Side-chain swaps in a nanobody designed against a Myxococcia nucleotidyltransferase domain

A valine at the end of a target helix is the most distinctive residue of this site, with side chains from all three CDR loops of the nanobody gathered around it. The target is a polymerase beta nucleotidyltransferase domain-containing protein from Myxococcia, and the sequence used may be just one domain of it. All structures here are computed, and every verdict on binding comes from a predicted score for the interface, not from a measurement.

Target sequence: MDLEPARDRILREVSAVAVIYLFGSAARDDLHASSDVDLAFLADRPLDPVARFALQERIAGDLHRDVDLVDLRTASTVMRVQVIVGGQILFERDPAERALFEASALGAYARLNEARRDILEDVRRSGRVHG

Starting nanobody: QVQLVESGGGLVQAGDSLTLSCAASGRTSNVSLYGWFRQHPGKEREFVASITLRRDSIYYADSVKGRFTISRDDVKNMVYLQMNSLKPEDTAVYYCAAIDLLETGGKRRLTLYWGQGTQVTVSS

Computed backbone of the complex, before any changes:
């Protein structure tokens, strides 16, 4: 699948894009007719949610497939790590900037994983969940 | 499941070099990232270095950049951390980590695995 139309549209419509990723099944070359195309971008500022949805639908038109477009500035830590470890890079403004983003997201994920582990150990010892 | 076993820690002098090794075994086919984290006494684990297997991308924390090198032997399923110009501030328990990303039926599952850790102590 040619993803240049999608990359180029994101670069035209979103200001100050630092990175664009392809992730999910398309990044694994496991595409089939019913597969969505999963795209993620990082920009200096978050994109307005209405604008993000409109852009998502325009990209879907470009590719003739359903598209899920993720704004990494507002995405969860888990979503950021899924994109980082499973994705391919379609565009990067500066490799050093991308490296810093990825290192920060991985660090945050490790801290989140430690917090969840502590909660599970508390439940095991006390026999109840503390919310 | 993925098992990780670190080795190579010990007591060294400031300025010395040390190589940590991590042997990965089990169901490693879905591992997307191997990395090293460290934990100073009383602090949370902090990122040190990683390699993303899909695109061979390597990342380092600023505090170790230029001194530490991560590498991988995919035939032996080994991950290494070469630590040069060691400082007392590098004293910590070092943990090997693996992130496995499983995509099945359109669902994505992320699992983080840890080794038991290996102590590195750098005396001044």
């Amino acid at each position: 699948m040619d993803l240049e139309p999608a990359r180029d549209r994101i670069l035209r419509e979103v200001s100050a894009v630092a990175v664009i990723y392809l992730f999910g099944s398309a990044a694994r070359d496991d595409l089939h007719a019913s597969s969505d195309v999963d795209l993620a971008f990082l920009a200096d500022r978050p994109l307005d949610p209405v604008a993000r949805f409109a852009l998502q639908e325009r990209i879907a038109g470009d590719l003739h497939r359903d598209v899920d477009l993720v704004d990494l500035r507002t995405a969860s830590t888990v979503m950021r790590v899924q994109v980082i470890v499973g994705g391919q890079i379609l565009f990067e403004r500066d490799p050093a900037e991308r490296a810093l983003f990825e290192a920060s997201a991985l660090g945050a994920y490790a801290r989140l994983n430690e917090a969840r582990r502590d909660i599970l150990e508390d439940v095991r010892r006390s026999g109840r969940v503390h919310g | 499941q993925v098992q990780l076993v670190e080795s190579g820690g010990g007591l060294v002098q400031a300025g010395d070099s040390l190589t940590l090794s991590c042997a990965a075994s089990g169901r490693t086919s879905n591992v997307s990232l191997y990395g090293w984290f460290r934990q100073h006494p009383g602090k949370e684990r902090e990122f040190v270095a990683s390699i993303t297997l899909r695109r061979d991308s390597i990342y380092y924390a600023d505090s170790v950049k230029g001194r530490f090198t991560i590498s991988r032997d995919d035939v032996k399923n080994m991950v290494y951390l070469q630590m040069n110009s060691l400082k007392p501030e590098d004293t910590a328990v070092y943990y090997c980590a693996a992130i496995d990303l499983l995509e099945t039926g359109g669902k994505r599952r992320l699992t983080l695995y840890w080794g038991q850790g290996t102590q590195v102590t750098v005396s001044s």

Numbering runs sequentially along each chain and follows no antibody scheme. The valine is target V85, and binder S32, L33, T52, I99 and L101 surround it. The binder's framework also takes part, laying F37, E44, R45, F47 and W114 along a helical stretch of the target from A103 to E114. Each mutant is made from the baseline, meaning the best design so far, and is compared with it.

R54→L, in CDR2, is predicted to bind better than the starting design. The arginine hydrogen bonds to the backbone of target A27 and G86, but it also lies against target R28, which brings positive charges together. The leucine gives up those hydrogen bonds and rests on target G86, G87 and Q88, where the glycines leave the backbone accessible to a nonpolar side chain. Relief from repulsion and the new packing probably outweigh the lost bonds. This mutant becomes the baseline.

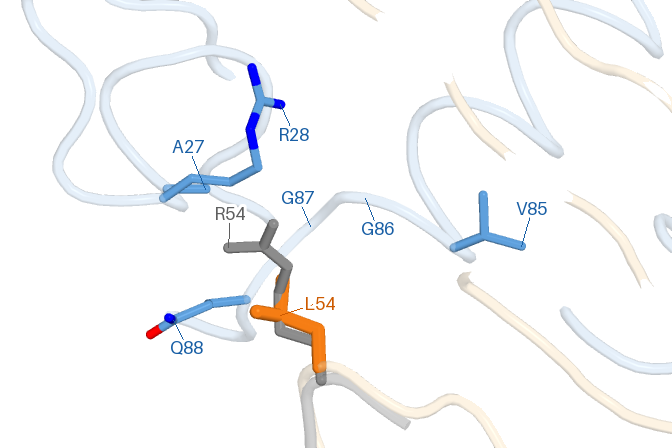
R54→L with target A27, R28, G86, G87 and Q88, showing the old side chain in gray, the new one in orange and the target's residues in blue. Throughout, dashed lines are the polar contacts of just the one model drawn; the description keeps to bonds found in a majority of the models.

The CDR3 swap L112→I scores about level with the baseline. The leucine touches target Y109, A110 and N113, while the isoleucine keeps Y109 and N113 but loses A110. Elsewhere, binder T52 gains a contact with target V85. The two side chains are equal in size and similarly nonpolar, and this patch seems to accept either branching pattern. L112 stays.

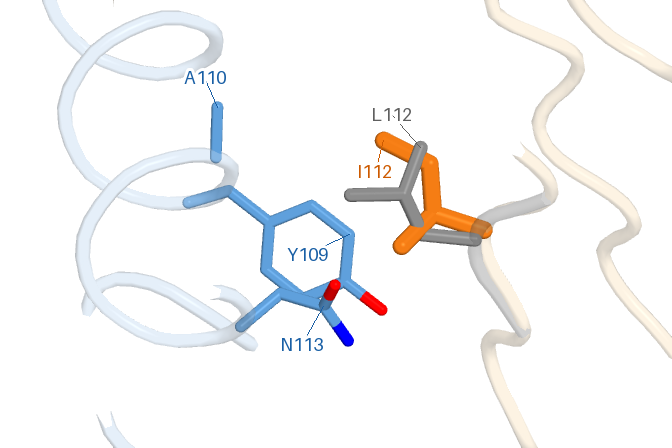
L112→I beside target Y109, A110 and N113.

L110→G, also in CDR3, is far less likely to bind, by the model. In the baseline, the leucine sits among target V78, V81, Q82 and Y109, a largely nonpolar patch formed by two helices. With glycine, the model cannot place the nanobody on the target reliably, so there are no new contacts to describe. Losing the side chain presumably leaves the patch uncovered, and glycine may loosen the loop as well. The swap is dropped.

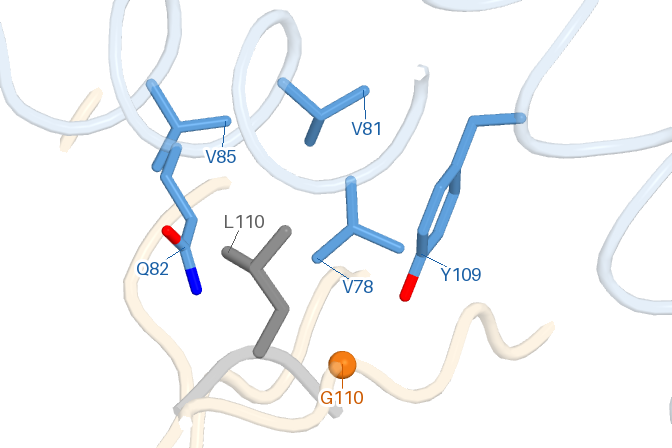
L110→G with target V78, V81, Q82, V85 and Y109.

In CDR2, R55→G is expected to reduce affinity sharply. The arginine hydrogen bonds to the backbone of target I84 and G87, lies against I89 and forms a salt bridge with E102, although the positive target R98 is close by. Glycine keeps no consistent contact with the target. Backbone carbonyls at the end of a helix are natural partners for a guanidinium group, and losing these bonds along with the salt bridge is the likely cause. The baseline keeps R55.

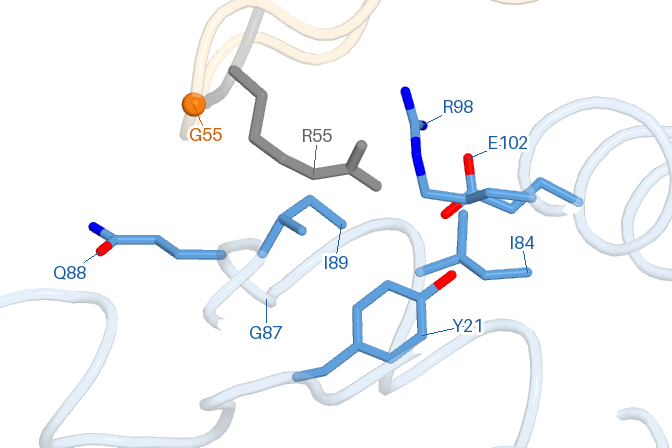
R55→G among target I84, G87, I89, R98 and E102.

The CDR2 mutant S50→R scores far below the baseline. The serine only grazes target L106. The arginine leans on L106 and forms a salt bridge with target E102, but it also approaches the like charge of target R98. Meanwhile binder R55 loses its hydrogen bonds to the backbone of target I84 and G87, and binder L54 loses contact with target G86. The bulky side chain appears to unseat its neighbors in the loop, at a cost that the new salt bridge does not repay. S50 is retained.

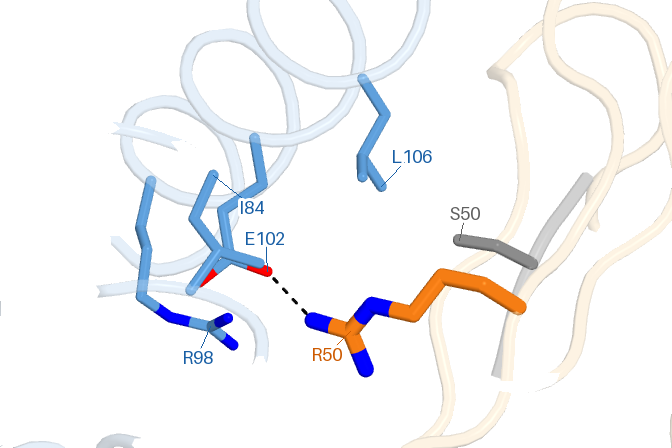
S50→R near target I84, R98, E102 and L106.

L110→A is predicted to bind much worse. As with glycine, the model finds no trustworthy arrangement of the complex. Alanine lacks glycine's unusual backbone freedom, so a looser loop is unlikely to explain both results. The simpler inference is that a methyl group is too small to cover target V78, V81, Q82 and Y109 as the leucine does. The baseline is unchanged.

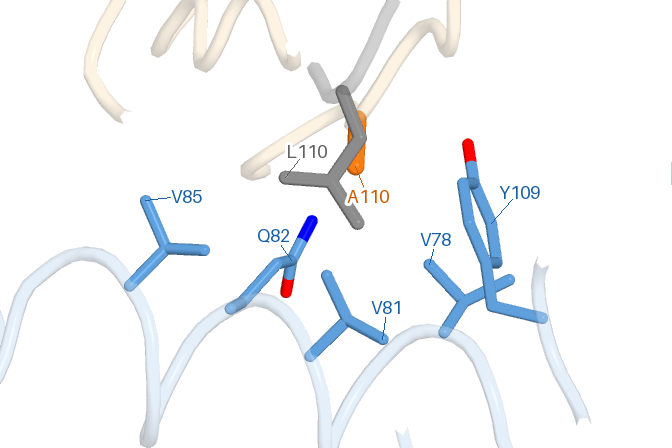
L110→A with target V78, V81, Q82, V85 and Y109.

R55→Y is inferior by the score. The tyrosine hydrogen bonds to target Q88 and the backbone of A27, and it rests on G87 and Q88. However, the arginine's backbone bonds to target I84 and G87 are gone, as is its salt bridge with E102. Binder L54 also comes away from target G86 and G87, and binder Y59 loses its hydrogen bond to target R98. A large polar ring seems to compensate only in part, and the swap is not kept.

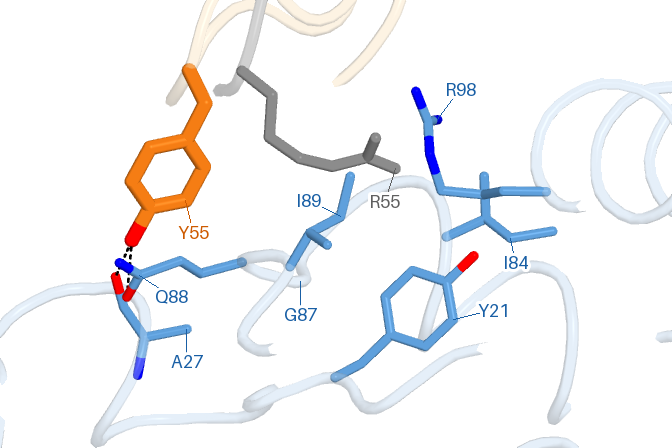
R55→Y with target A27, I84, G87, Q88 and R98.

With T111→L in CDR3, the nanobody is less likely to bind, by the model. Threonine and leucine alike make only glancing contact with target Y109, so the contacts do not explain the result. An effect on the shape of the loop is possible but remains a guess. T111 stays in the baseline.

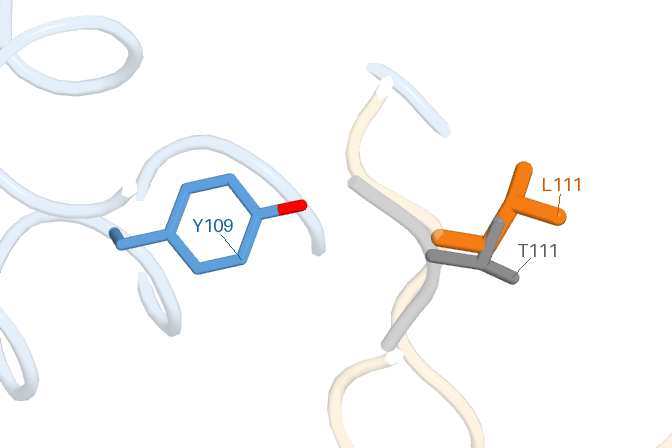
T111→L next to target Y109.

L54→T leaves predicted binding essentially unchanged. Of the leucine's packing against target G86, G87 and Q88, the threonine keeps the part with G86. It adds a hydrogen bond to the backbone of target V85, and its own backbone bonds to target Q88. Binder T52 also gains contact with V85. The polar bonds apparently make up for the reduced packing, which suggests that this position need not be purely nonpolar. L54 is retained.

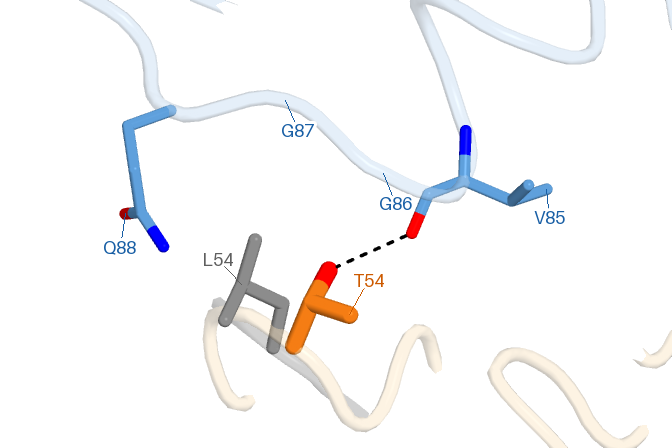
L54→T along target V85, G86, G87 and Q88.

The CDR3 mutant E103→D is neither superior nor inferior by the score. The glutamate touches target G24 and R28 and forms a salt bridge with R28, while lying near the like charge of target D38. The shorter aspartate keeps the contact and salt bridge with R28 but no longer reaches G24 or approaches D38. The charge pair may be what matters, with the small loss and the small relief cancelling. The baseline keeps E103.

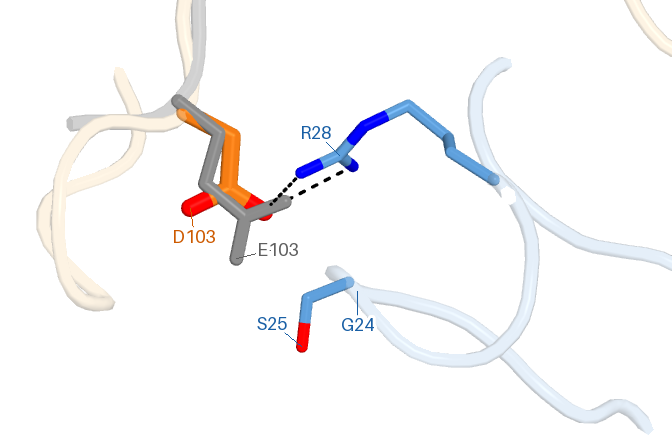
E103→D with target G24, S25 and R28.

S57→D, in CDR2, is expected to enhance affinity. The serine has no lasting contact with the target, whereas the aspartate forms a salt bridge with target R98. Binder T52 gains contact with target V85 too, but that also happens in mutants that score no better, so the salt bridge is the likelier cause. A negative charge here may also ease the repulsion between target R98 and binder R55. The swap is carried forward, making the baseline R54→L + S57→D.

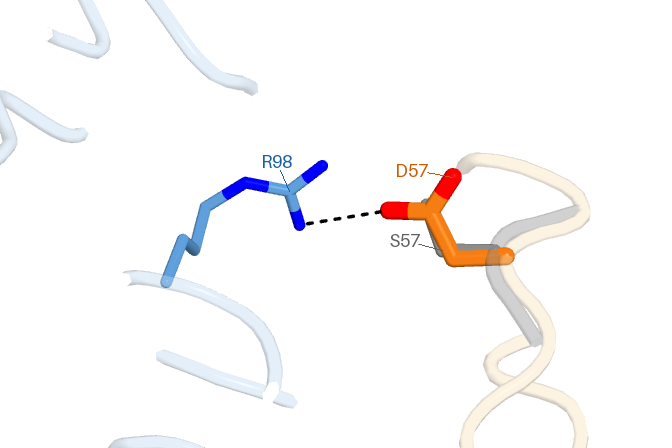
S57→D beside target R98.

On this baseline, R55→N is predicted to bind far worse. The asparagine keeps a hydrogen bond to the backbone of target G87. It loses the bond to target I84, the packing against Q88 and I89 and the salt bridge with E102, and binder L54 loses touch with Q88. A short, neutral amide probably cannot span the distance from the helix end to E102. Taken with the glycine and tyrosine results, this suggests that the position depends on arginine's combination of reach, charge and hydrogen bond donors. R55 remains.

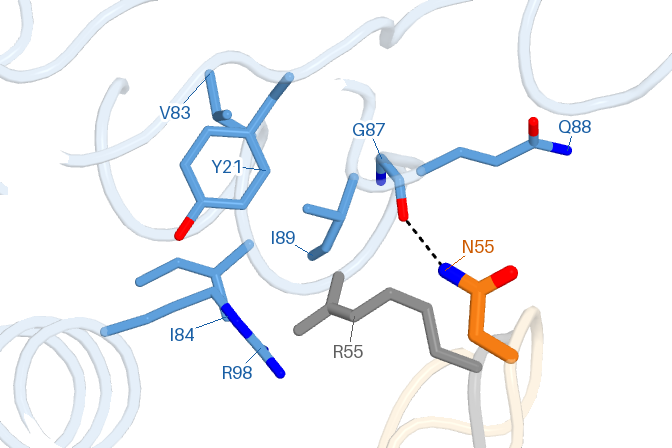
R55→N among target I84, G87, Q88, I89 and R98.

R109→L, in CDR3, is about as likely to bind as the baseline, by the model. The arginine just brushes target Q82, and the leucine makes no regular contact at all. Neither side chain seems to contribute much to the interface, which would explain why removing a charge matters so little. The swap is not adopted.

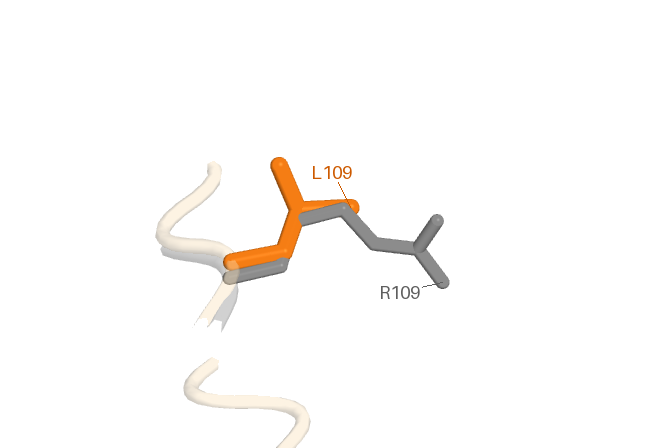
R109→L, with no target residue close enough to be drawn.

L54→S scores below the baseline. The serine hydrogen bonds to the backbone of target V85 and G87, and its own backbone bonds to target Q88, but the leucine's packing against G86, G87 and Q88 disappears. Threonine, which has an extra methyl group and still rests on G86, matches leucine on the earlier baseline. Hydrogen bonds alone therefore seem insufficient, and the position appears to prefer an uncharged side chain with some nonpolar surface. L54 is kept.

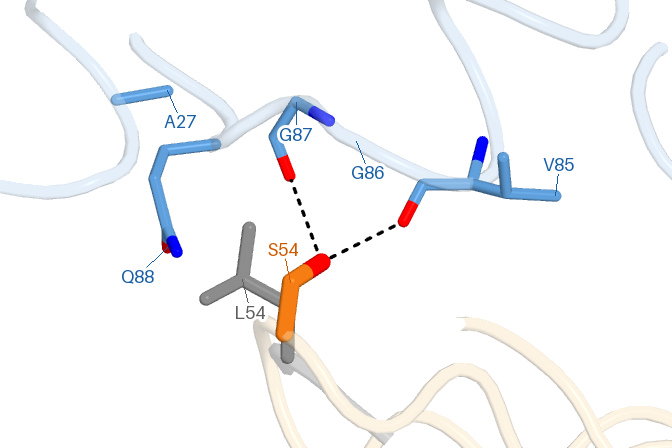
L54→S with target A27, V85, G86, G87 and Q88.

The CDR2 mutant Y59→L is superior by the score. The tyrosine hydrogen bonds to target R98 and E102 and lies against R98, A99 and E102. The leucine keeps only the packing against A99 and E102, so the contacts alone do not account for the gain. One possibility is that R98 and E102, already paired with binder D57 and R55, have little need of the hydroxyl, and that a smaller side chain fits more easily beside these salt bridges. The baseline becomes R54→L + S57→D + Y59→L.

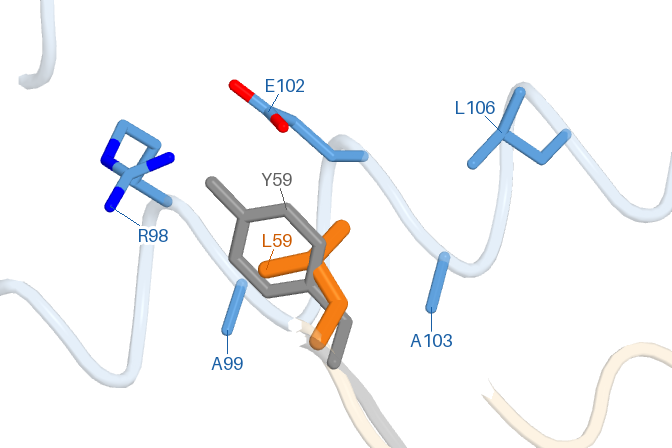
Y59→L against target R98, A99, E102, A103 and L106.

L110→I is expected to leave affinity about the same. The isoleucine meets target V78, V81, Q82 and Y109, just as the leucine does. Nearby, binder R108 exchanges its packing against target Q82 for a hydrogen bond made through its own backbone. Set beside the glycine and alanine mutants, this suggests that the patch needs nonpolar bulk but tolerates a change in branching. L110 stays.

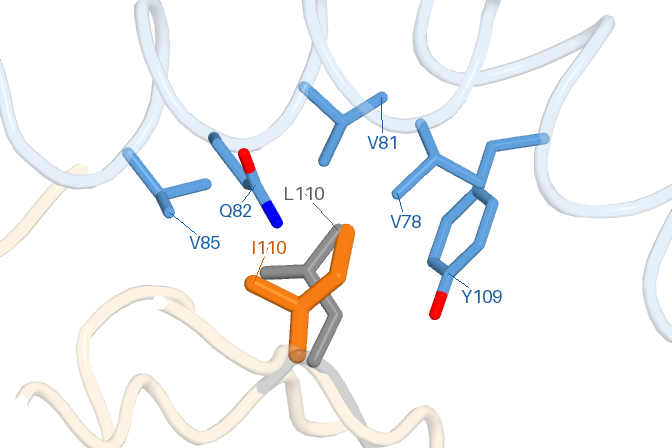
L110→I with target V78, V81, Q82, V85 and Y109.

The best design overall is R54→L + S57→D + Y59→L, with all three swaps in CDR2. It is predicted to bind far better than the starting nanobody, and its interface is modelled with confidence.

Final nanobody: QVQLVESGGGLVQAGDSLTLSCAASGRTSNVSLYGWFRQHPGKEREFVASITLLRDDILYADSVKGRFTISRDDVKNMVYLQMNSLKPEDTAVYYCAAIDLLETGGKRRLTLYWGQGTQVTVSS

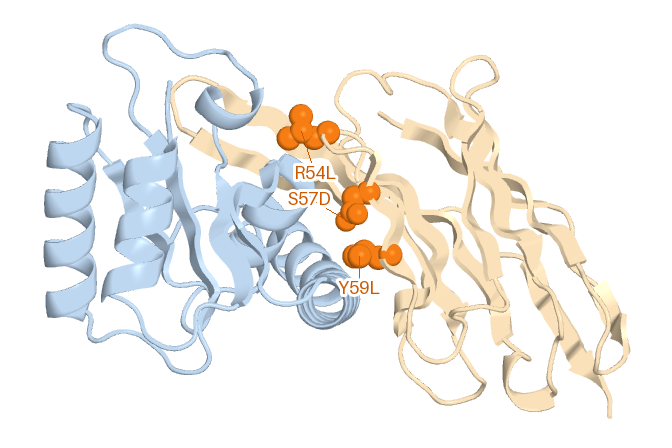
The whole final complex, with the target in pale blue, the binder in pale orange and the side chains that differ from the start as orange spheres.

The predictions favor a binder with two anchors. One is arginine at binder position 55, which links the backbone of target I84 and G87 to the charge of E102. The other is a large aliphatic side chain at position 110, leucine or isoleucine, covering target V78, V81, Q82 and Y109. Around the arginine, they favor an uncharged residue with some packing surface at 54 (leucine or threonine), aspartate at 57 facing target R98 and, with that aspartate present, leucine over tyrosine at 59. Either acidic residue at 103 pairs with target R28, either leucine or isoleucine serves at 112, and 109 accepts leucine in place of arginine. The cluster around target V85 and the framework contacts along the helix persist in the final model, although no swap tests them.

The predictions disfavor shrinking either anchor, replacing R55 with tyrosine, or introducing arginine at 50, where it appears to disrupt CDR2. They also count against a positive charge at 54 beside target R28, serine at the same position and, for unclear reasons, leucine at 111. On this target, the model favors a new salt bridge or hydrogen bond mainly when the existing packing and the backbone bonds of binder R55 survive alongside it.